Designing a nanobody against a Vibrio cupin protein

How does a binder grip a surface where opposite charges sit among greasy side chains and exposed backbone? This site on a cupin domain-containing protein from Vibrio mixes all of these across its strands and loops. Each polar group that a binder covers gives up water and needs a suitable partner in return.

Target sequence: MLTDEFLHNLEQADLRESYEGIRYASFDFGGGFTQGYMLFEPQKVLPKFSFHQSISLLILEGHAELTIDQHNHLLRASDLYVIPADKVFSLENVSGKYRLKILLTSEQPIDFGIRWIH

Starting nanobody sequence: QVQLVESGGGLVQAGGSLRLSCAASGFTLSESVTWWYRQAPGKEREWVAAITSTNDRTWYADSVKGRFTISRDNAKNTVYLQMNSLKPEDTAVYYCNVDLYNDDGSYDDYWGQGTQVTVSA

Predicted starting complex, target first:
Amino acid sequence: MLTDEFLHNLEQADLRESYEGIRYASFDFGGGFTQGYMLFEPQKVLPKFSFHQSISLLILEGHAELTIDQHNHLLRASDLYVIPADKVFSLENVSGKYRLKILLTSEQPIDFGIRWIH
Amino acid sequence: QVQLVESGGGLVQAGGSLRLSCAASGFTLSESVTWWYRQAPGKEREWVAAITSTNDRTWYADSVKGRFTISRDNAKNTVYLQMNSLKPEDTAVYYCNVDLYNDDGSYDDYWGQGTQVTVSA
């Protein structure tokens, strides 16, 4: 059991399914920012959406295609991409074998249920 | 043991073509995404192309799109990079790369030794 309010283990997070084969948890650590952890099963796609604030995406594990401004970016572990405010993007786990694990950071809470764009 | 061996580099005049090969052993290329990178003298290594483990989806850097084609032959456990319309700025050592994820949550990052491509004006 973690006894330090600032120590979190993402692999032990209580993930909720937001889309088939895509699970997430969000964390509010105070101090004016929020982090989210997303887990994609192989080949799963997060539909297009956008936020009114910038979002930082850090690939922790796996391989992702990020589609933004009609460009496709292939991302891998340690790649970090900053999605500007109001930009429409989508994400796909392009691996047939590995899960995709992503850390998201934002100034404001990340709420996937409000900003889905199909 | 996992091993990647590049071959097919050489000297070519601008406008020419070369085909690079990346032969894999110790794992099956269909298990991971295979990447091509290149590094010119005095420059950082840059990504060139990738091919996925499933359905043969491919991705290319803007600087090579339309000129380079990545492909895979699973029977030979080999990935190819067909390079057409070569330019002097394509001169570099070309590397293939895979990352394989282990059951314990760690991963291993494998690189070949590289093959030199030199494009003369």

All structures here are computed models, and the binding outcomes are predictions drawn from them, not measurements. Residues are numbered sequentially along each chain, not by an antibody scheme. Each candidate changes the binder and is compared with its parent, the best design so far, which stays in place unless a replacement is stated.

Binder Trp59, in CDR2, hydrogen-bonds to target Glu65 and rests against Glu65, Leu74 and Val94. Is Trp59→Tyr harmful or helpful?

Prediction: Neither, apparently. Tyrosine keeps the contacts with target Glu65 and Leu74 and trades Val94 for Asn72. The smaller aromatic ring seems an adequate substitute in this parent.

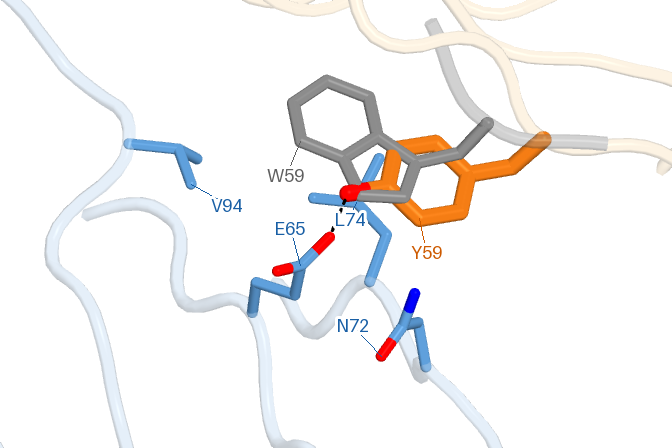
Trp59→Tyr, with the old side chain gray, the new one orange, and target Glu65, Asn72, Leu74 and Val94 blue. Here and below, any dashes link polar atoms that lie close in one sampled model; the discussion ignores those that don't recur across predictions.

Binder Tyr101, in CDR3, lies against target Glu61, Gly62 and Tyr98, with hydrogen bonds to Gly62 and Tyr98. I'm worried Tyr101→Glu might wreck binding. Should I be?

Prediction: No, it seems to leave binding alone. Glutamate still touches target Tyr98 and reaches Arg99 with a salt bridge and a hydrogen bond to its backbone, which may offset the lost ring.

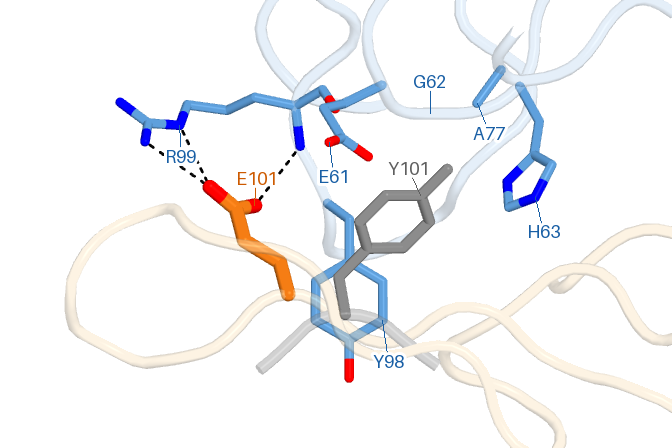
Tyr101→Glu beside target Glu61, Gly62, Tyr98 and Arg99.

Binder Asn97, in CDR3, hydrogen-bonds to target Arg76. Could you tell me how binding shifts, if at all, with Asn97→Gln?

Prediction: It shifts downward, and no reliable pose emerges. The amide survives, so the extra length probably misplaces it.

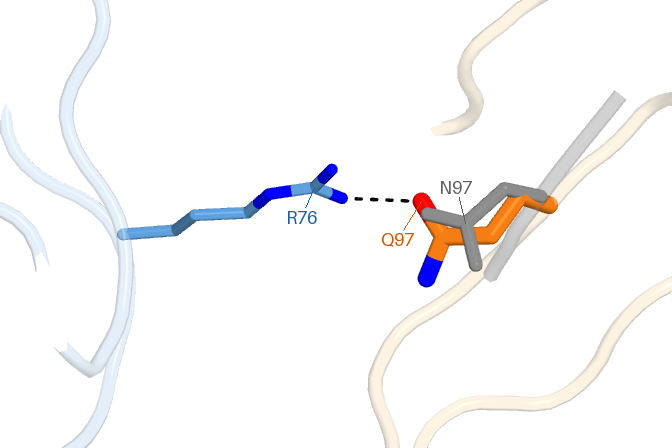
Asn97→Gln beside target Arg76.

Binder Arg57, in CDR2, forms salt bridges with target Glu65 and Glu92. Is Arg57→Tyr harmful or helpful?

Prediction: Very harmful, apparently. The binder cannot be placed with confidence, plausibly because a neutral ring leaves those glutamates without a countercharge.

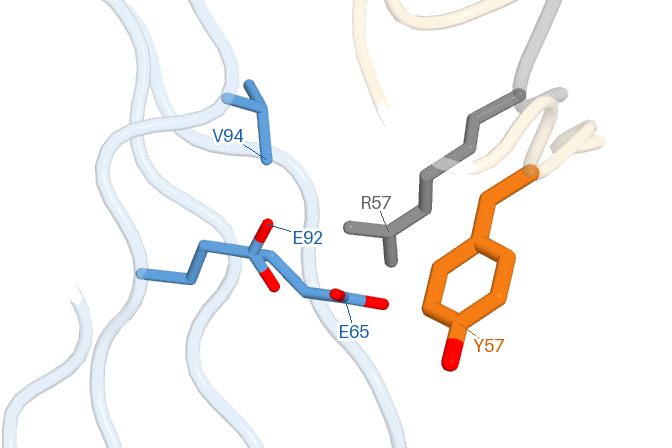
Arg57→Tyr beside target Glu65, Glu92 and Val94.

Binder Val33, in CDR1, touches target His63, and binder Arg57 pairs with the target glutamates. Binder Asp99, in CDR3, hydrogen-bonds to target His63 and forms a salt bridge with Arg76. Should I worry about combining Val33→Ile, Arg57→Lys and Asp99→His?

Prediction: Yes, binding is expected to worsen sharply, with no dependable pose. Lysine lacks arginine's broad charged tip, and histidine removes a negative charge beside target Arg76, but this candidate cannot single out a cause.

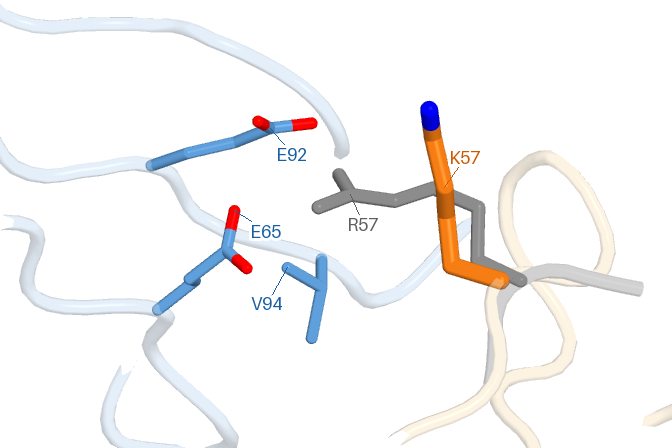
Arg57→Lys, with the variant laid onto the parent's pose, near target Glu65, Glu92 and Val94.

Binder Ser32, in CDR1, grazes target His63 and Tyr98. In CDR3, binder Asn97 bonds to target Arg76, and binder Leu100 skims target Tyr98. How does binding shift, if at all, with Ser32→Asp, Asn97→Tyr and Leu100→Pro?

Prediction: It shifts far downward, and the pose is uncertain. A bulky ring might crowd target Arg76, or proline might distort CDR3, though the changes cannot be separated.

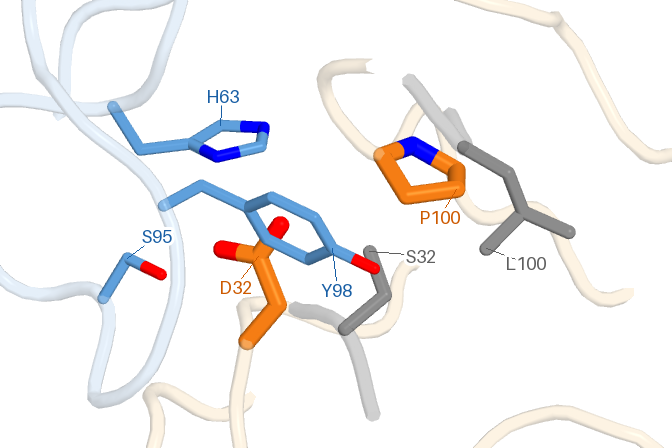
Ser32→Asp and Leu100→Pro near target His63, Ser95 and Tyr98.

Binder Arg57 still bridges target Glu65 and Glu92 in the parent. Is Arg57→Ser harmful or helpful?

Prediction: Very harmful, apparently, and no convincing pose is found. Since small serine fares as poorly as large tyrosine, the missing salt bridges are a likelier cause than crowding.

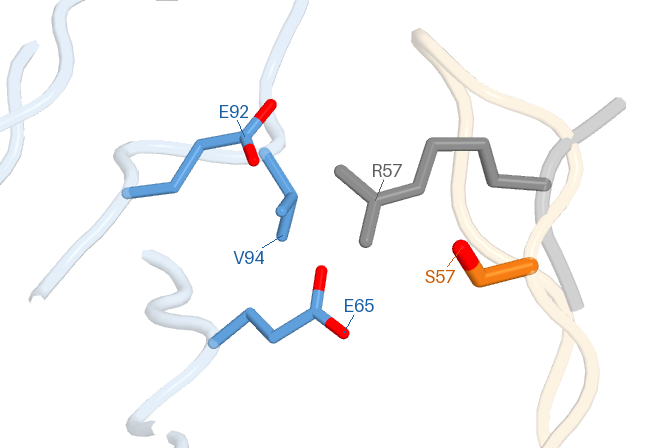
Arg57→Ser beside target Glu65, Glu92 and Val94.

Binder Leu100 makes only glancing contact with target Tyr98. I'm worried Leu100→Arg might wreck binding. Should I be?

Prediction: No, binding should stay about the same. Arginine settles against target Tyr98, and polar contacts appear elsewhere without a clear benefit. The position seems peripheral enough to tolerate a charge.

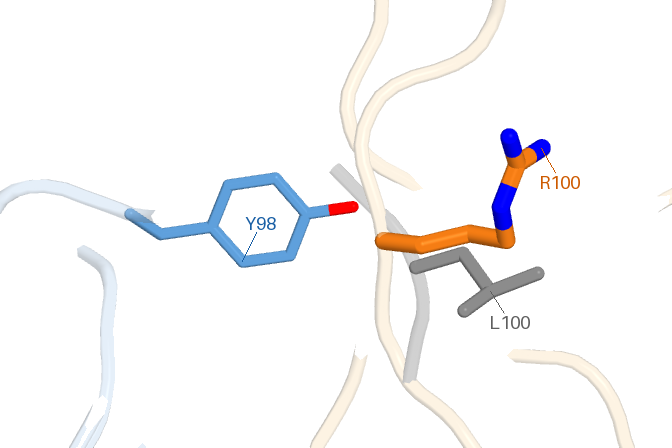
Leu100→Arg beside target Tyr98.

Binder Thr54, in CDR2, hydrogen-bonds to target Gln43. Could you tell me how binding shifts, if at all, with Thr54→Asp?

Prediction: It shifts upward, and this candidate becomes the parent. Aspartate bonds instead to the backbone of target Gly96, while binder Tyr101 gains contact with target His63. A carboxylate accepts hydrogen bonds well, and its charge may suit a loop that carries target Lys97.

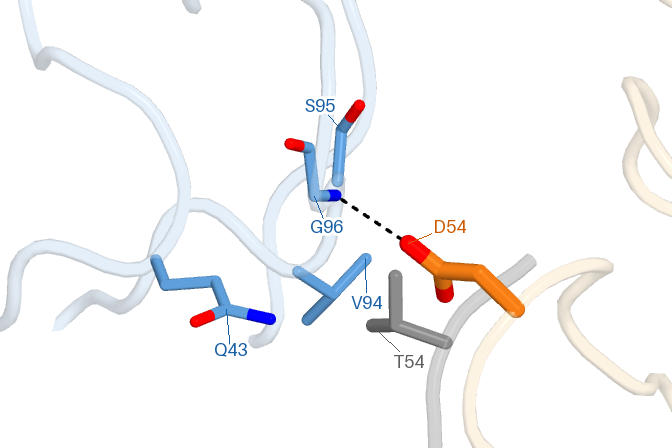
Thr54→Asp near target Gln43, Val94, Ser95 and Gly96.

In the new parent, binder Trp59 still bonds to target Glu65 and covers Leu74 and Val94. Is Trp59→Tyr harmful or helpful here?

Prediction: Harmful, apparently. Tyrosine holds target Glu65 and Leu74 but loses Val94, this time without gaining Asn72. Binder Tyr101 also loses its contact with target His63 and its hydrogen bond to Tyr98. The effect of this change seems to depend on its surroundings.

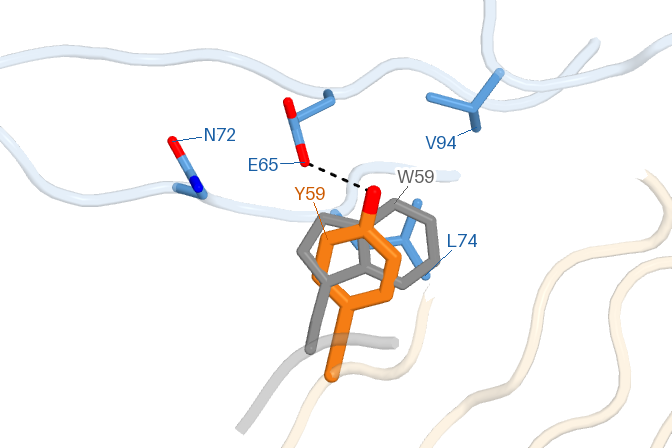
Trp59→Tyr beside target Glu65, Asn72, Leu74 and Val94.

Binder Trp35, in CDR1, rests on target Leu74 and Arg76. In CDR3, binder Tyr101 spans target Glu61, Gly62, His63 and Tyr98, and binder Asp103 pairs with target Lys97. Should I fear for binding with Trp35→Phe, Tyr101→Gln and Asp103→Glu?

Prediction: Yes, it is expected to worsen greatly. Phenylalanine keeps the old packing and adds target His63, but glutamine retains only target Tyr98 and glutamate has no steady partner. Binder Asp54 also loses its hydrogen bond. These losses may add up, with no one change isolated as the cause.

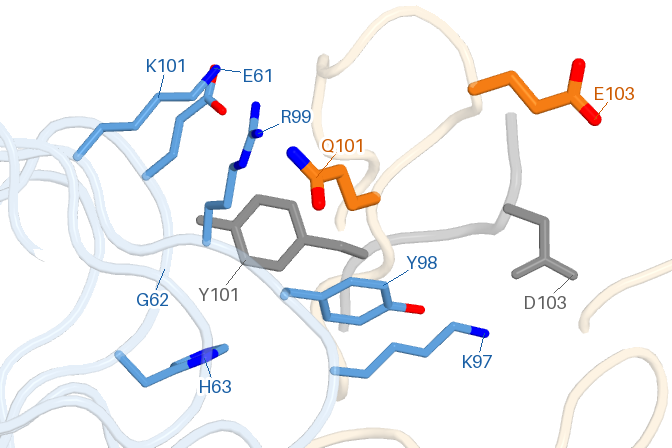
Tyr101→Gln and Asp103→Glu near target Glu61, Gly62, His63, Lys97 and Tyr98.

Binder Val33 sits against target His63. How does binding shift, if at all, with Val33→Ile alone?

Prediction: It doesn't shift appreciably. Isoleucine touches the same histidine, suggesting that the extra carbon fits but adds little.

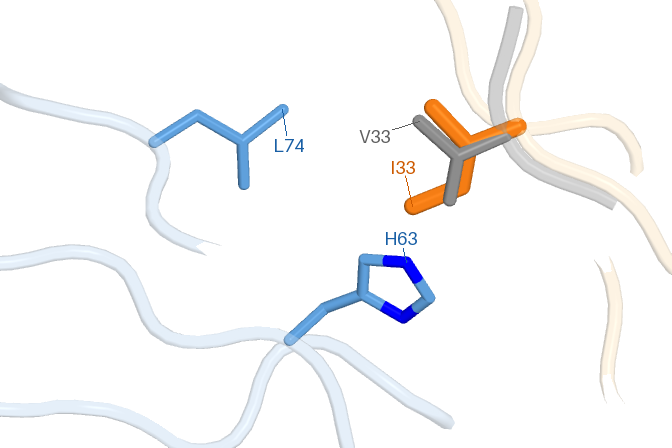
Val33→Ile beside target His63 and Leu74.

Binder Asp54 bonds to target Gly96, binder Asn97 bonds to target Arg76, and binder Tyr101 covers the patch around target His63. Is the combination of Asp54→Pro, Asn97→Leu and Tyr101→Val harmful or helpful?

Prediction: Harmful, apparently. Proline makes no lasting contact, leucine meets target Arg76 without a hydrogen bond, and valine reaches only target Tyr98. The combined loss of polar bonds probably outweighs new contacts from binder Tyr107 and Asp109.

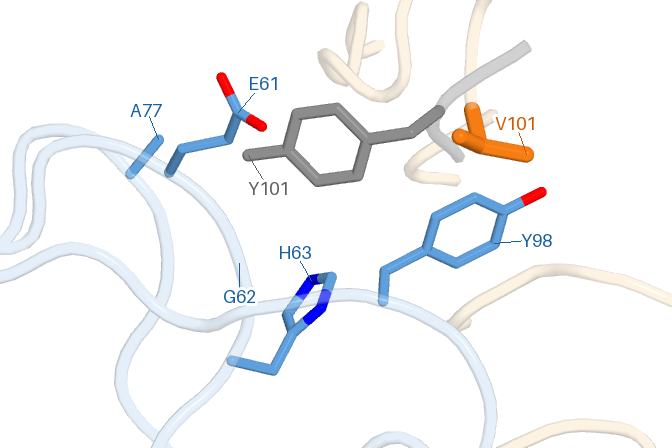
Tyr101→Val near target Glu61, Gly62, His63 and Tyr98.

Binder Val33 touches target His63, binder Trp59 lies over target Glu65, Leu74 and Val94, and binder Asp109, in CDR3, now only brushes target Arg76. I'm worried Val33→Ile, Trp59→Tyr and Asp109→Glu might wreck binding. Should I be?

Prediction: No, together they should enhance it, and all pass into the new parent. Isoleucine stays on target His63, tyrosine bonds to target Glu65 and lies along Asn72, His73 and Leu74, and glutamate forms a salt bridge with target Arg76. Binder Tyr101 trades target Glu61 and Gly62 for a hydrogen bond to His63. Glutamate's longer reach is a tempting explanation, since the other changes bring no gain singly, but it is never tried alone.

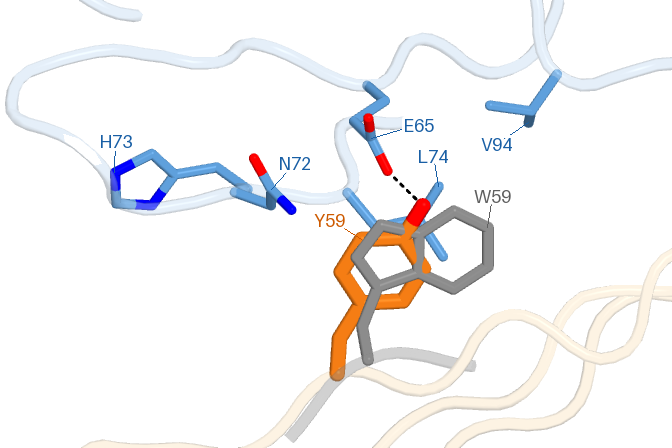
Trp59→Tyr beside target Glu65, Asn72, His73, Leu74 and Val94.

Binder Tyr59 now bonds to target Glu65 and lines the stretch from Asn72 to Leu74. Is any shift in binding expected with Tyr59→Asp?

Prediction: It shifts steeply downward, leaving no trustworthy pose. Aspartate likely both sacrifices the ring's packing and repels target Glu65.

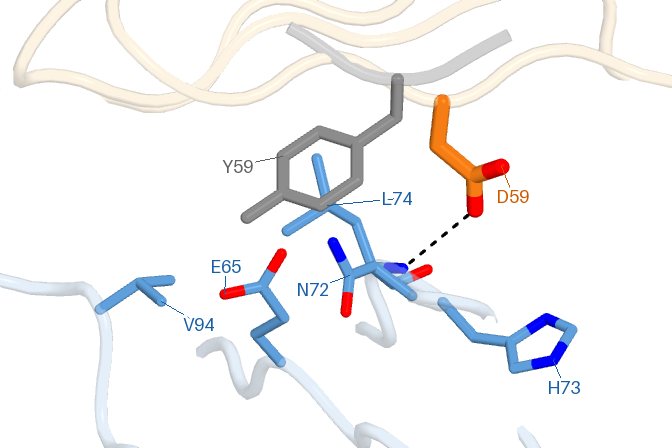
Tyr59→Asp beside target Glu65, Asn72, His73 and Leu74.

Binder Asp54 only grazes target Gly96 in this parent. Is Asp54→Asn harmful or helpful?

Prediction: Very harmful, apparently. Asparagine lightly touches target Gln43 and Gly96, and contacts elsewhere are both gained and lost, which does not explain so large a drop. The side chains are similar in shape, so the negative charge may be what matters.

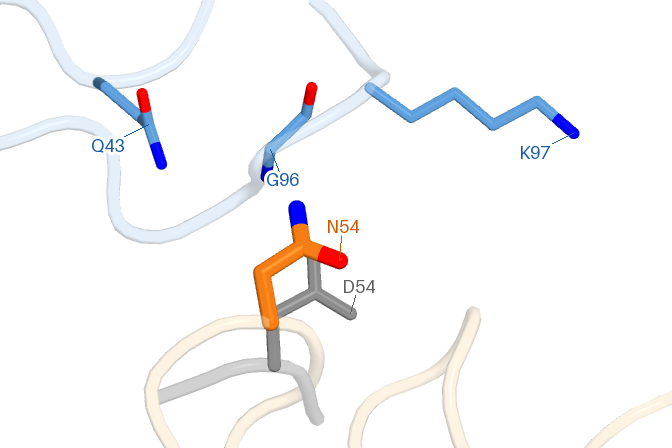
Asp54→Asn near target Gln43, Gly96 and Lys97.

Binder Leu29, in CDR1, has no persistent contact with the target. Should I worry that Leu29→Asn might wreck binding?

Prediction: No, it should enhance it, and the change is kept. Asparagine has no steady target contact either, but nearby binder Glu31 gains hydrogen bonds to target Ser95 and the Gly96 backbone, while binder Tyr37 and Thr52 lose some packing. The benefit may be indirect, through the shape of CDR1.

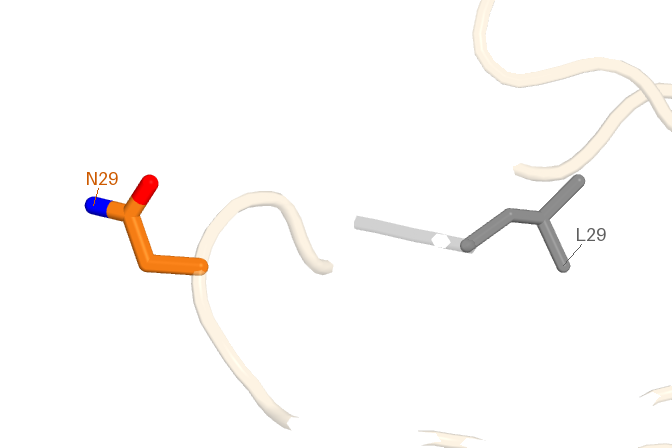
Leu29→Asn, with the old binder laid onto the new pose and no target residue close enough to draw.

This candidate is the best overall, carrying Leu29→Asn, Val33→Ile, Thr54→Asp, Trp59→Tyr and Asp109→Glu. It is predicted to bind far better than the starting nanobody, and its interface is modelled with confidence.

Final sequence: QVQLVESGGGLVQAGGSLRLSCAASGFTNSESITWWYRQAPGKEREWVAAITSDNDRTYYADSVKGRFTISRDNAKNTVYLQMNSLKPEDTAVYYCNVDLYNDDGSYDEYWGQGTQVTVSA

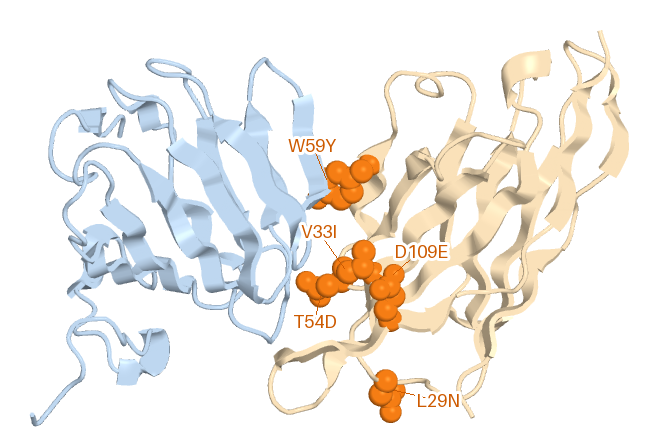
The whole final complex, with the target pale blue, the binder pale orange and the side chains that differ from the start as orange spheres.

What does this target want from a binder? The predictions favor well-placed complementary charges. Binder Arg57 pairs with target Glu65 and Glu92. Around target Arg76, the binder supplies acids at Asp99 and Glu109, hydrogen bonds from Asn97 and framework Tyr37, and packing from Trp35. Aspartate is favored at binder position 54, even though its modelled partner varies and ends as target Gln43.

Between the charges, the predictions favor an aromatic hydrogen-bond donor at binder position 59, over target Glu65 and Leu74, and accept valine or isoleucine at binder position 33, against target His63. Binder Tyr101 and Tyr107 cover the loop around that histidine, though glutamate is tolerated at 101 in the starting design. Asparagine is preferred to leucine at binder position 29, perhaps because it helps Glu31 reach the target.

The predictions argue against replacing binder Arg57, lengthening Asn97, neutralizing Asp54 or putting aspartate at position 59. Even a conservative change needs checking in the parent that will carry it.